The target is a bacterial AlpA family transcriptional regulator.

Target sequence: MTTMTTVPTVGFLRLPQILQLVPISKSAWWEGCKTGRFPKPVKLGPRTIAWKAEDIAALVERLGDKKE

Starting antibody Fv, numbered sequentially along each chain: VH: EVQLEQSGAELMKPGASVKISCKATGYVFDEDFVEWIKQRPGHSLEWIGEILAMMDLIYYNEKVKGKVTFTADASSNTAYMQLSSLTSEDSAVYYCARANEDSEYWGQGTTLTVSS VL: DIELTQSPATLSVTPGDSVSLSCRASQSVSSNLHWYQQKSHESPRLLIKYASTRESGIPSRFSGSGSGTDFTLSINSVETEDFGVYFCQQLKDEPVTFGGGTKLDIK

Modelled complex:
């Protein structure tokens, strides 16, 4: 049985979903957004912000590439 | 515990400008939107707009563009709303509120009276 | 702008009565509707969020229902502390808008 661990690449992710994929503190996430280390959010409506799924997918790939 | 304390009542002349403050205590205020709401006697509540201070995201009701400016000071946990070119139509109680998915807190209100 | 129409404008009741307050939207707001209580000389207090979810600390006698354009706030067995003005608020689209309010008076 194959388990797929894929990050959505279409649509938007809310902060709780992001923190499941990038398990850091809420404060660390916001600091990264402020300094440019993490993608900036977009507004979807009143009181509602989210991140583009493609931007989060790219981030997760970068963080997973401890590389060489 | 989160509390929002607004600056005191203001009595202003037409044409002046005023700056209303909203100081948060408890938790870091700049990670949630601060909402600004106007309530005139005999009228409905009116949404003025919102600010997310952490990212400098500011959104105004189109009806108040040019009248209102939001700012914030993270070091003092304080949001500000400036009203310019005051008229009698600006006489109202103004509220700030901190809102997220889990909780919502309101300031006590600031009464602005613009009298000729 | 999405217009919210509340009815009735005033509702006079005796403590212990059960009441229903109506809020109708000019277009669908899905479940993006909140209910607030405002007592004299106080700021609004959130009662119900997203049409039906009671805010923490709000007594169980308050309940909300509806979706789309037709919403109801119900108060079972009104208590004297419940008198005041009730507002609905939609937050589906900007600008956020409020209804005109329903005043709940003691009979």
């Amino acid at each position: 049985m194959t388990t797929m661990t894929t990050v959505p690449t279409v649509g938007f992710l809310r902060l709780p979903q992001i923190l499941q994929l990038v398990p850091i503190s809420k404060s660390a996430w916001w600091e990264g957004c402020k300094t440019g280390r993490f993608p900036k959010p977009v507004k979807l409506g009143p009181r509602t912000i989210a991140w583009k799924a493609e931007d989060i997918a790219a981030l997760v790939e970068r963080l997973g590439d401890k590389k060489e | 515990e989160v509390q929002l304390e607004q600056s005191g009542a203001e009595l202003m002349k037409p044409g002046a400008s005023v700056k209303i403050s909203c100081k948060a205590t408890g938790y870091v205020f700049d990670e949630d939107f601060v909402e600004w709401i106007k309530q005139r006697p005999g009228h409905s509540l009116e949404w003025i707009g919102e600010i997310l201070a952490m990212m400098d995201l500011i959104y105004y009701n189109e009806k108040v563009k040019g009248k209102v400016t939001f700012t914030a000071d993270a070091s003092s946990n304080t949001a500000y709303m400036q009203l310019s070119s005051l008229t009698s139509e600006d006489s109202a109680v103004y509220y700030c509120a901190r809102a997220n998915e889990d909780s919502e807190y309101w300031g006590q209100g600031t009464t602005l009276t613009v009298s000729s | 702008d999405i217009e919210l129409t509340q009815s009735p404008a005033t509702l006079s009741v005796t403590p212990g009565d059960s009441v229903s307050l109506s809020c109708r939207a000019s277009q669908s707001v899905s479940s993006n509707l909140h209910w607030y209580q405002q007592k004299s000389h106080e700021s609004p207090r959130l009662l119900i969020k997203y049409a039906s979810t009671r805010e923490s600390g709000i007594p169980s006698r308050f309940s909300g229902s509806g979706s789309g354009t037709d919403f109801t706030l119900s108060i079972n067995s009104v208590e004297t502390e419940d008198f005041g003005v009730y507002f609905c608020q939609q937050l589906k689209d900007e600008p956020v808008t409020f209804g005109g309010g329903t005043k709940l008076d003691i009979k």

All structures and binding outcomes here come from computation, not measurement.

Now, when it comes to H:Glu50Trp with H:Glu101Gln, predicted binding gets worse (H: and L: mark the antibody's heavy and light chains; target residues have no prefix). H:Glu50 forms a salt bridge with Lys43 and a hydrogen bond to the Arg47 backbone, whereas tryptophan only rests against Lys43. At H:101, a salt bridge to Arg14 becomes a hydrogen bond. Losing these charge pairs probably costs binding, and the starting design remains the parent.

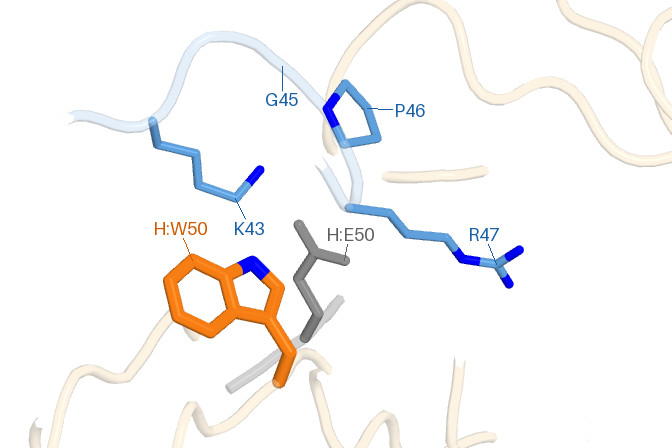
H:Glu50Trp near Lys43 and Arg47, with the old side chain gray, the new one orange and target residues blue. Dashes in these pictures mark polar contacts in a single prediction; the description keeps to bonds found in a majority of the models.

Under H:Phe33His and H:Leu57Glu, binding is predicted to be worse. The phenylalanine lies against Arg47 and Ile49, but the smaller, more polar histidine keeps only Arg47. Glutamate at H:57 gives up leucine's faint contact with Pro41 and Ile49. Both changes remove nonpolar contact, a plausible cause.

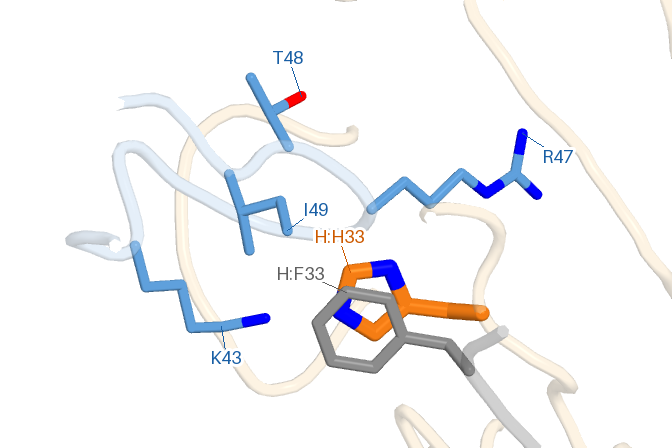
H:Phe33His beside Arg47 and Ile49.

Should H:Met55Phe and H:Leu57Val be made, predicted recognition of the target continues about unaltered. Methionine stretches across Trp30, Cys33, Lys34, Lys40 and Pro41; phenylalanine trades the lysines for Ile49. Valine at H:57 meets Lys43. Gains and losses seem to cancel, and the parent stays.

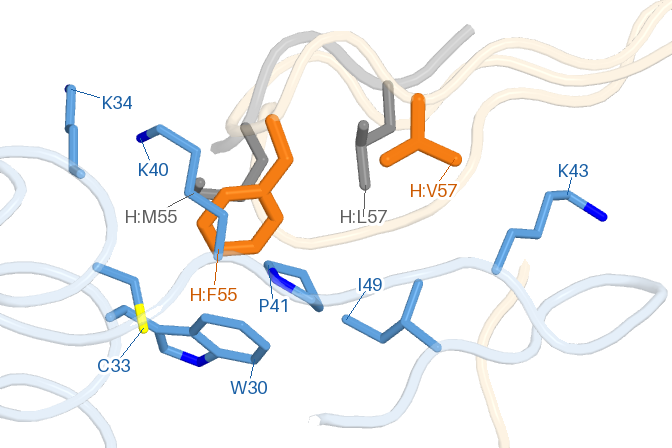
H:Met55Phe and H:Leu57Val among Trp30, Cys33, Pro41, Lys43 and Ile49.

What L:Lys92Tyr and L:Asp93Ser do to modelled binding is leave it much as is. Both CDR-L3 positions only graze Pro46, before and after, so their chemistry probably matters little.

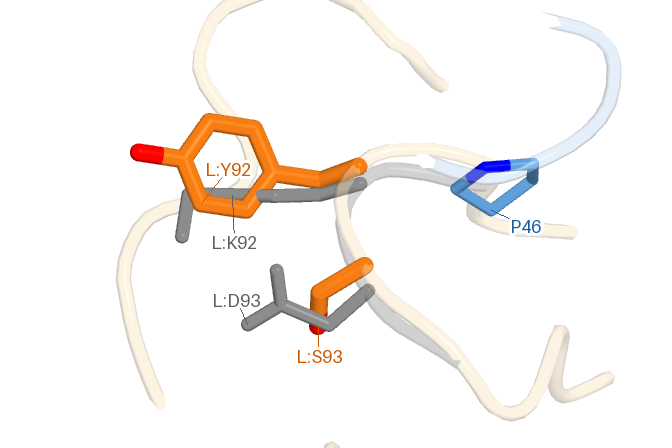
L:Lys92Tyr and L:Asp93Ser near Pro46.

When it comes to H:Glu31His with L:Asp93Tyr, expected binding stays about where it was. Histidine keeps the glutamate's contact with Trp30 and adds Lys26 and Ser27, while L:93 still just brushes Pro46. Touching more residues need not bring a benefit.

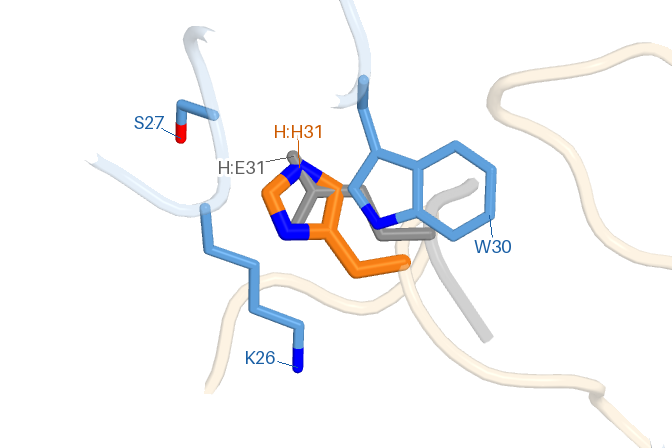
H:Glu31His beside Lys26, Ser27 and Trp30.

Under H:Asp32Val and H:Tyr59Arg, predicted binding is worse. Neither residue at H:32 holds a lasting contact. Arginine lies against Lys43 as tyrosine did, but it brings positive charge to a lysine, which is likely unfavorable.

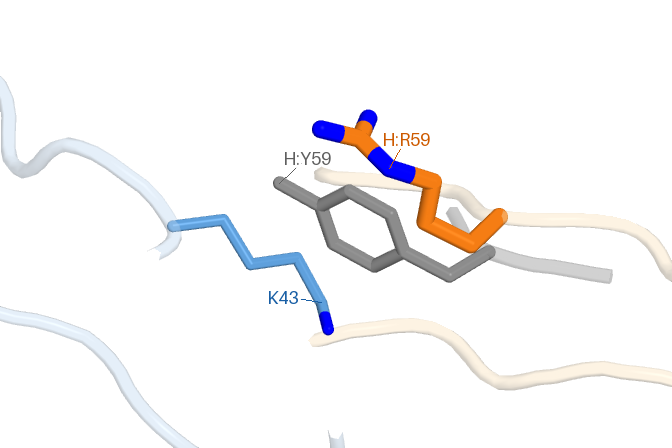
H:Tyr59Arg next to Lys43.

Should H:Glu31Val and H:Glu50Ile be made, recognition is expected to deteriorate. Valine preserves the contact with Trp30. Isoleucine, however, can form neither the Lys43 salt bridge nor the Arg47 backbone hydrogen bond, and it scarcely reaches Pro46 and Arg47. As with tryptophan, the missing carboxylate at H:50 is the likeliest explanation.

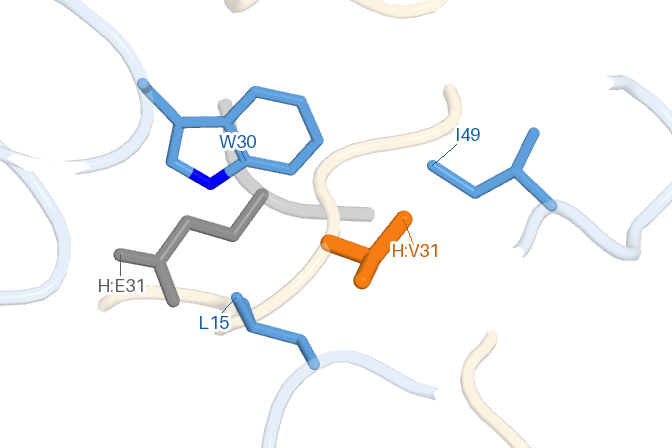
H:Glu31Val near Leu15, Trp30 and Ile49, with the old binder laid onto the new pose.

What H:Leu57Phe and H:Ala99Tyr do to predicted binding is leave it roughly unchanged. Phenylalanine settles against Pro41 and Ile49, which leucine only skims, but tyrosine in CDR-H3 loses alanine's contact with Arg47. One may offset the other, and neither is kept.

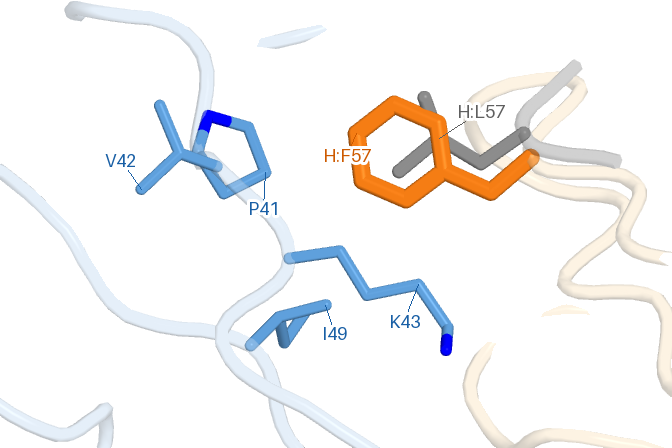
H:Leu57Phe beside Pro41 and Ile49.

Now, when it comes to H:Tyr59Ser with L:Asp93Asn, predicted binding gets better. Where the tyrosine ring leans on Lys43, the small serine hydrogen-bonds to it. H:Glu50 gains contact with Pro46 and H:Leu52 with Ile49, although H:Met55 lets go of Lys34. Since L:93 remains peripheral, serine is the likelier contributor. Both mutations are carried into the new parent.

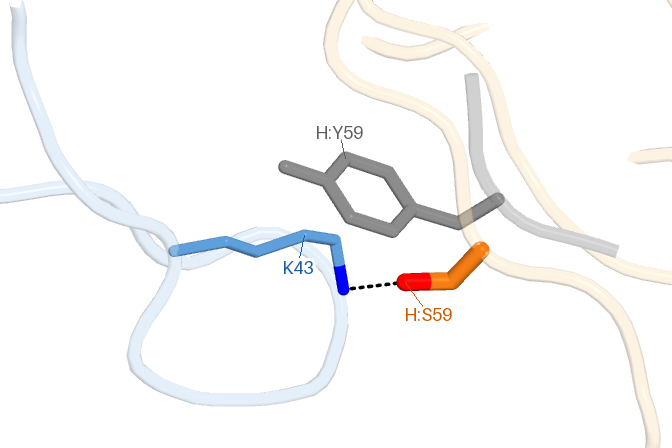
H:Tyr59Ser next to Lys43.

Under H:Ser59Leu and H:Glu101Tyr, modelled binding is worse. Leucine cannot hydrogen-bond to Lys43 and hardly meets it, and the new contacts of H:Glu50 and H:Leu52 disappear. H:Glu101 no longer engages the target steadily in this parent, nor does tyrosine, which points toward the loss of serine.

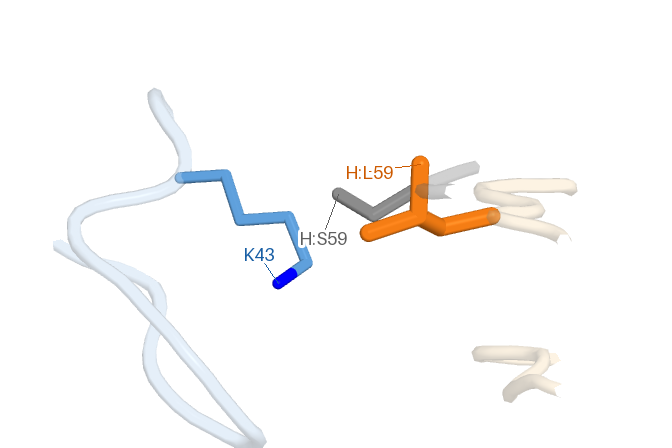
H:Ser59Leu next to Lys43.

Should H:Phe33Glu and L:Leu91Thr be made, recognition is predicted to deteriorate sharply. The parent's phenylalanine spans Lys43, Arg47 and Ile49. Glutamate gains a salt bridge to Lys43 but leaves Arg47, and the H:Ser59 hydrogen bond is lost. Threonine largely withdraws from Pro46 and Arg47, where leucine fits closely. An extra charge pair apparently cannot replace nonpolar cover on this loop.

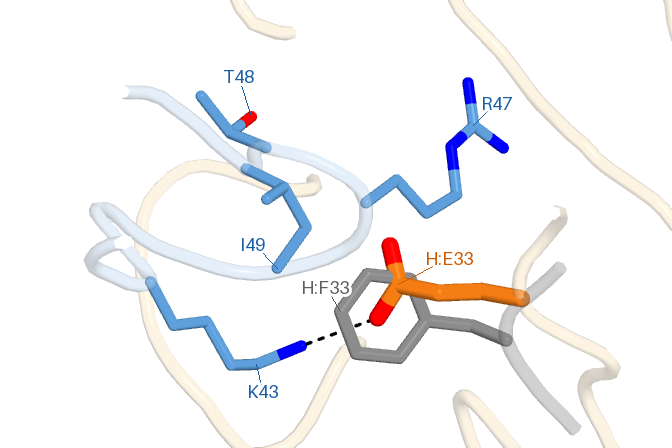
H:Phe33Glu among Lys43, Arg47 and Ile49.

What H:Ser59Tyr and L:Glu94Asp do to predicted binding is weaken it. The shorter aspartate retains both the Lys43 salt bridge and the Pro46 contact. Restoring tyrosine removes the hydrogen bond to Lys43 and undoes the neighboring gains that came with serine, again suggesting that H:59 suits a small polar residue.

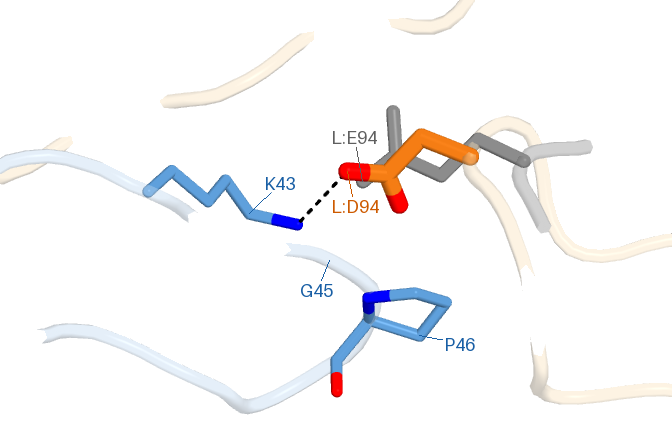
L:Glu94Asp beside Lys43 and Pro46.

When it comes to H:Phe33Met with H:Met54Tyr, expected binding gets worse. Methionine at H:33 keeps Lys43 and Arg47 but loses Ile49. Tyrosine at H:54 keeps Trp30, adds Lys34 and hydrogen-bonds to the target's Glu31. Those additions may not make up for losing the broad ring at H:33.

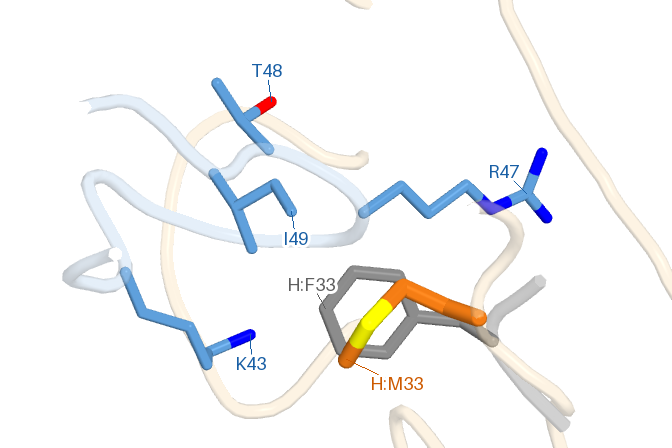
H:Phe33Met among Lys43, Arg47 and Ile49.

Under H:Met55Tyr and L:His34Glu, predicted binding is worse. Tyrosine holds Cys33 and Pro41 but loses Trp30 and Lys40, while glutamate turns a marginal contact with Arg47 into a salt bridge. Phenylalanine at H:55 kept Trp30 and was tolerated, so that contact may matter, though crowding another acid around Arg47 could also be costly.

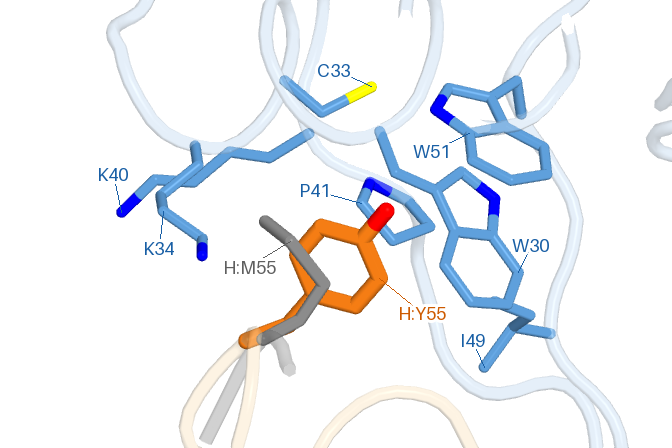
H:Met55Tyr among Trp30, Cys33, Lys40 and Pro41.

Should H:Glu50Tyr and L:Glu94Gln be made, predicted recognition deteriorates greatly. In the parent, both glutamates pair with Lys43 and touch Pro46. The mutant yields no reliable pose, so its contacts cannot be read, but stripping both acidic partners from Lys43 is a plausible cause.

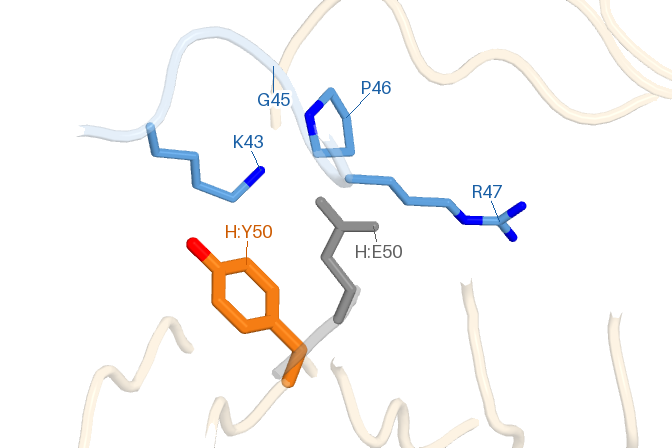
H:Glu50Tyr at the site of Lys43, Pro46 and Arg47.

What H:Leu52Asn and H:Leu57Ile do to predicted binding is strengthen it. Asparagine loosens the contact with Ile49, and isoleucine sits against Lys43 where leucine only skims Pro41 and Ile49. In CDR-H1, H:Asp30 now forms a salt bridge with Lys26, while H:Glu31 forms one with Arg14 and reaches Ile49; H:Glu35 loses its bridge to Arg47. The gain may come from this resettling, since valine at H:57 also met Lys43 without a net benefit. Both mutations are kept.

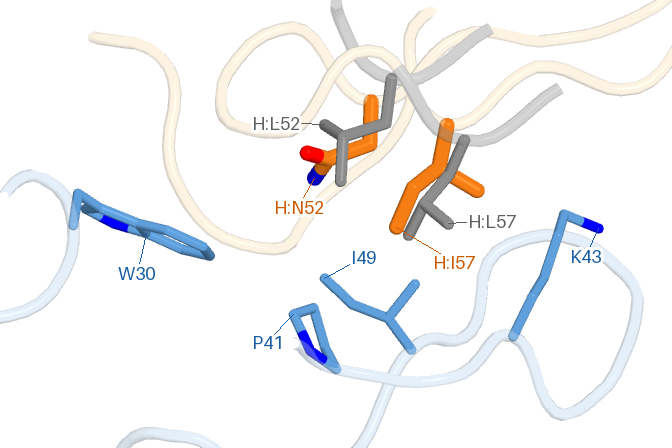
H:Leu57Ile and H:Leu52Asn near Trp30, Pro41, Lys43 and Ile49.

The best design combines H:Leu52Asn, H:Leu57Ile, H:Tyr59Ser and L:Asp93Asn. It has a confidently modelled interface and is predicted to bind far better than the start.

Final sequence: VH: EVQLEQSGAELMKPGASVKISCKATGYVFDEDFVEWIKQRPGHSLEWIGEINAMMDIISYNEKVKGKVTFTADASSNTAYMQLSSLTSEDSAVYYCARANEDSEYWGQGTTLTVSS VL: DIELTQSPATLSVTPGDSVSLSCRASQSVSSNLHWYQQKSHESPRLLIKYASTRESGIPSRFSGSGSGTDFTLSINSVETEDFGVYFCQQLKNEPVTFGGGTKLDIK

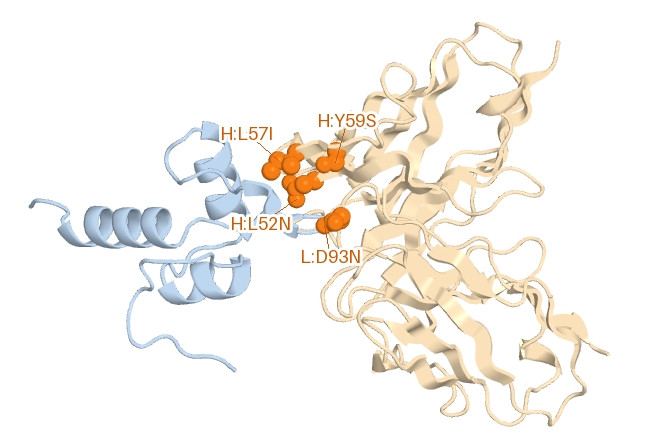
The final complex, with the target pale blue, the binder pale orange and side chains that differ from the start as orange spheres.

Because every step pairs two mutations, preferences at single positions are inferences. The predictions favor a binder centered on the target's stretch from Lys43 to Ile49. Lys43 is best met by acids at H:50 and L:94, a small hydrogen-bonding serine at H:59 and a nonpolar residue such as isoleucine at H:57. Pro46 and Arg47 want nonpolar cover from H:Phe33, L:Leu91 and L:Val96, with H:Glu104 pairing with the arginine. Methionines at H:54 and H:55 suit the Trp30 patch, and H:Asp30 and H:Glu31 answer Lys26 and Arg14. L:92 and L:93 appear permissive.

The predictions argue against replacing H:Glu50 or H:Phe33, placing bulk or positive charge at H:59, and giving up nonpolar contact in exchange for an extra salt bridge.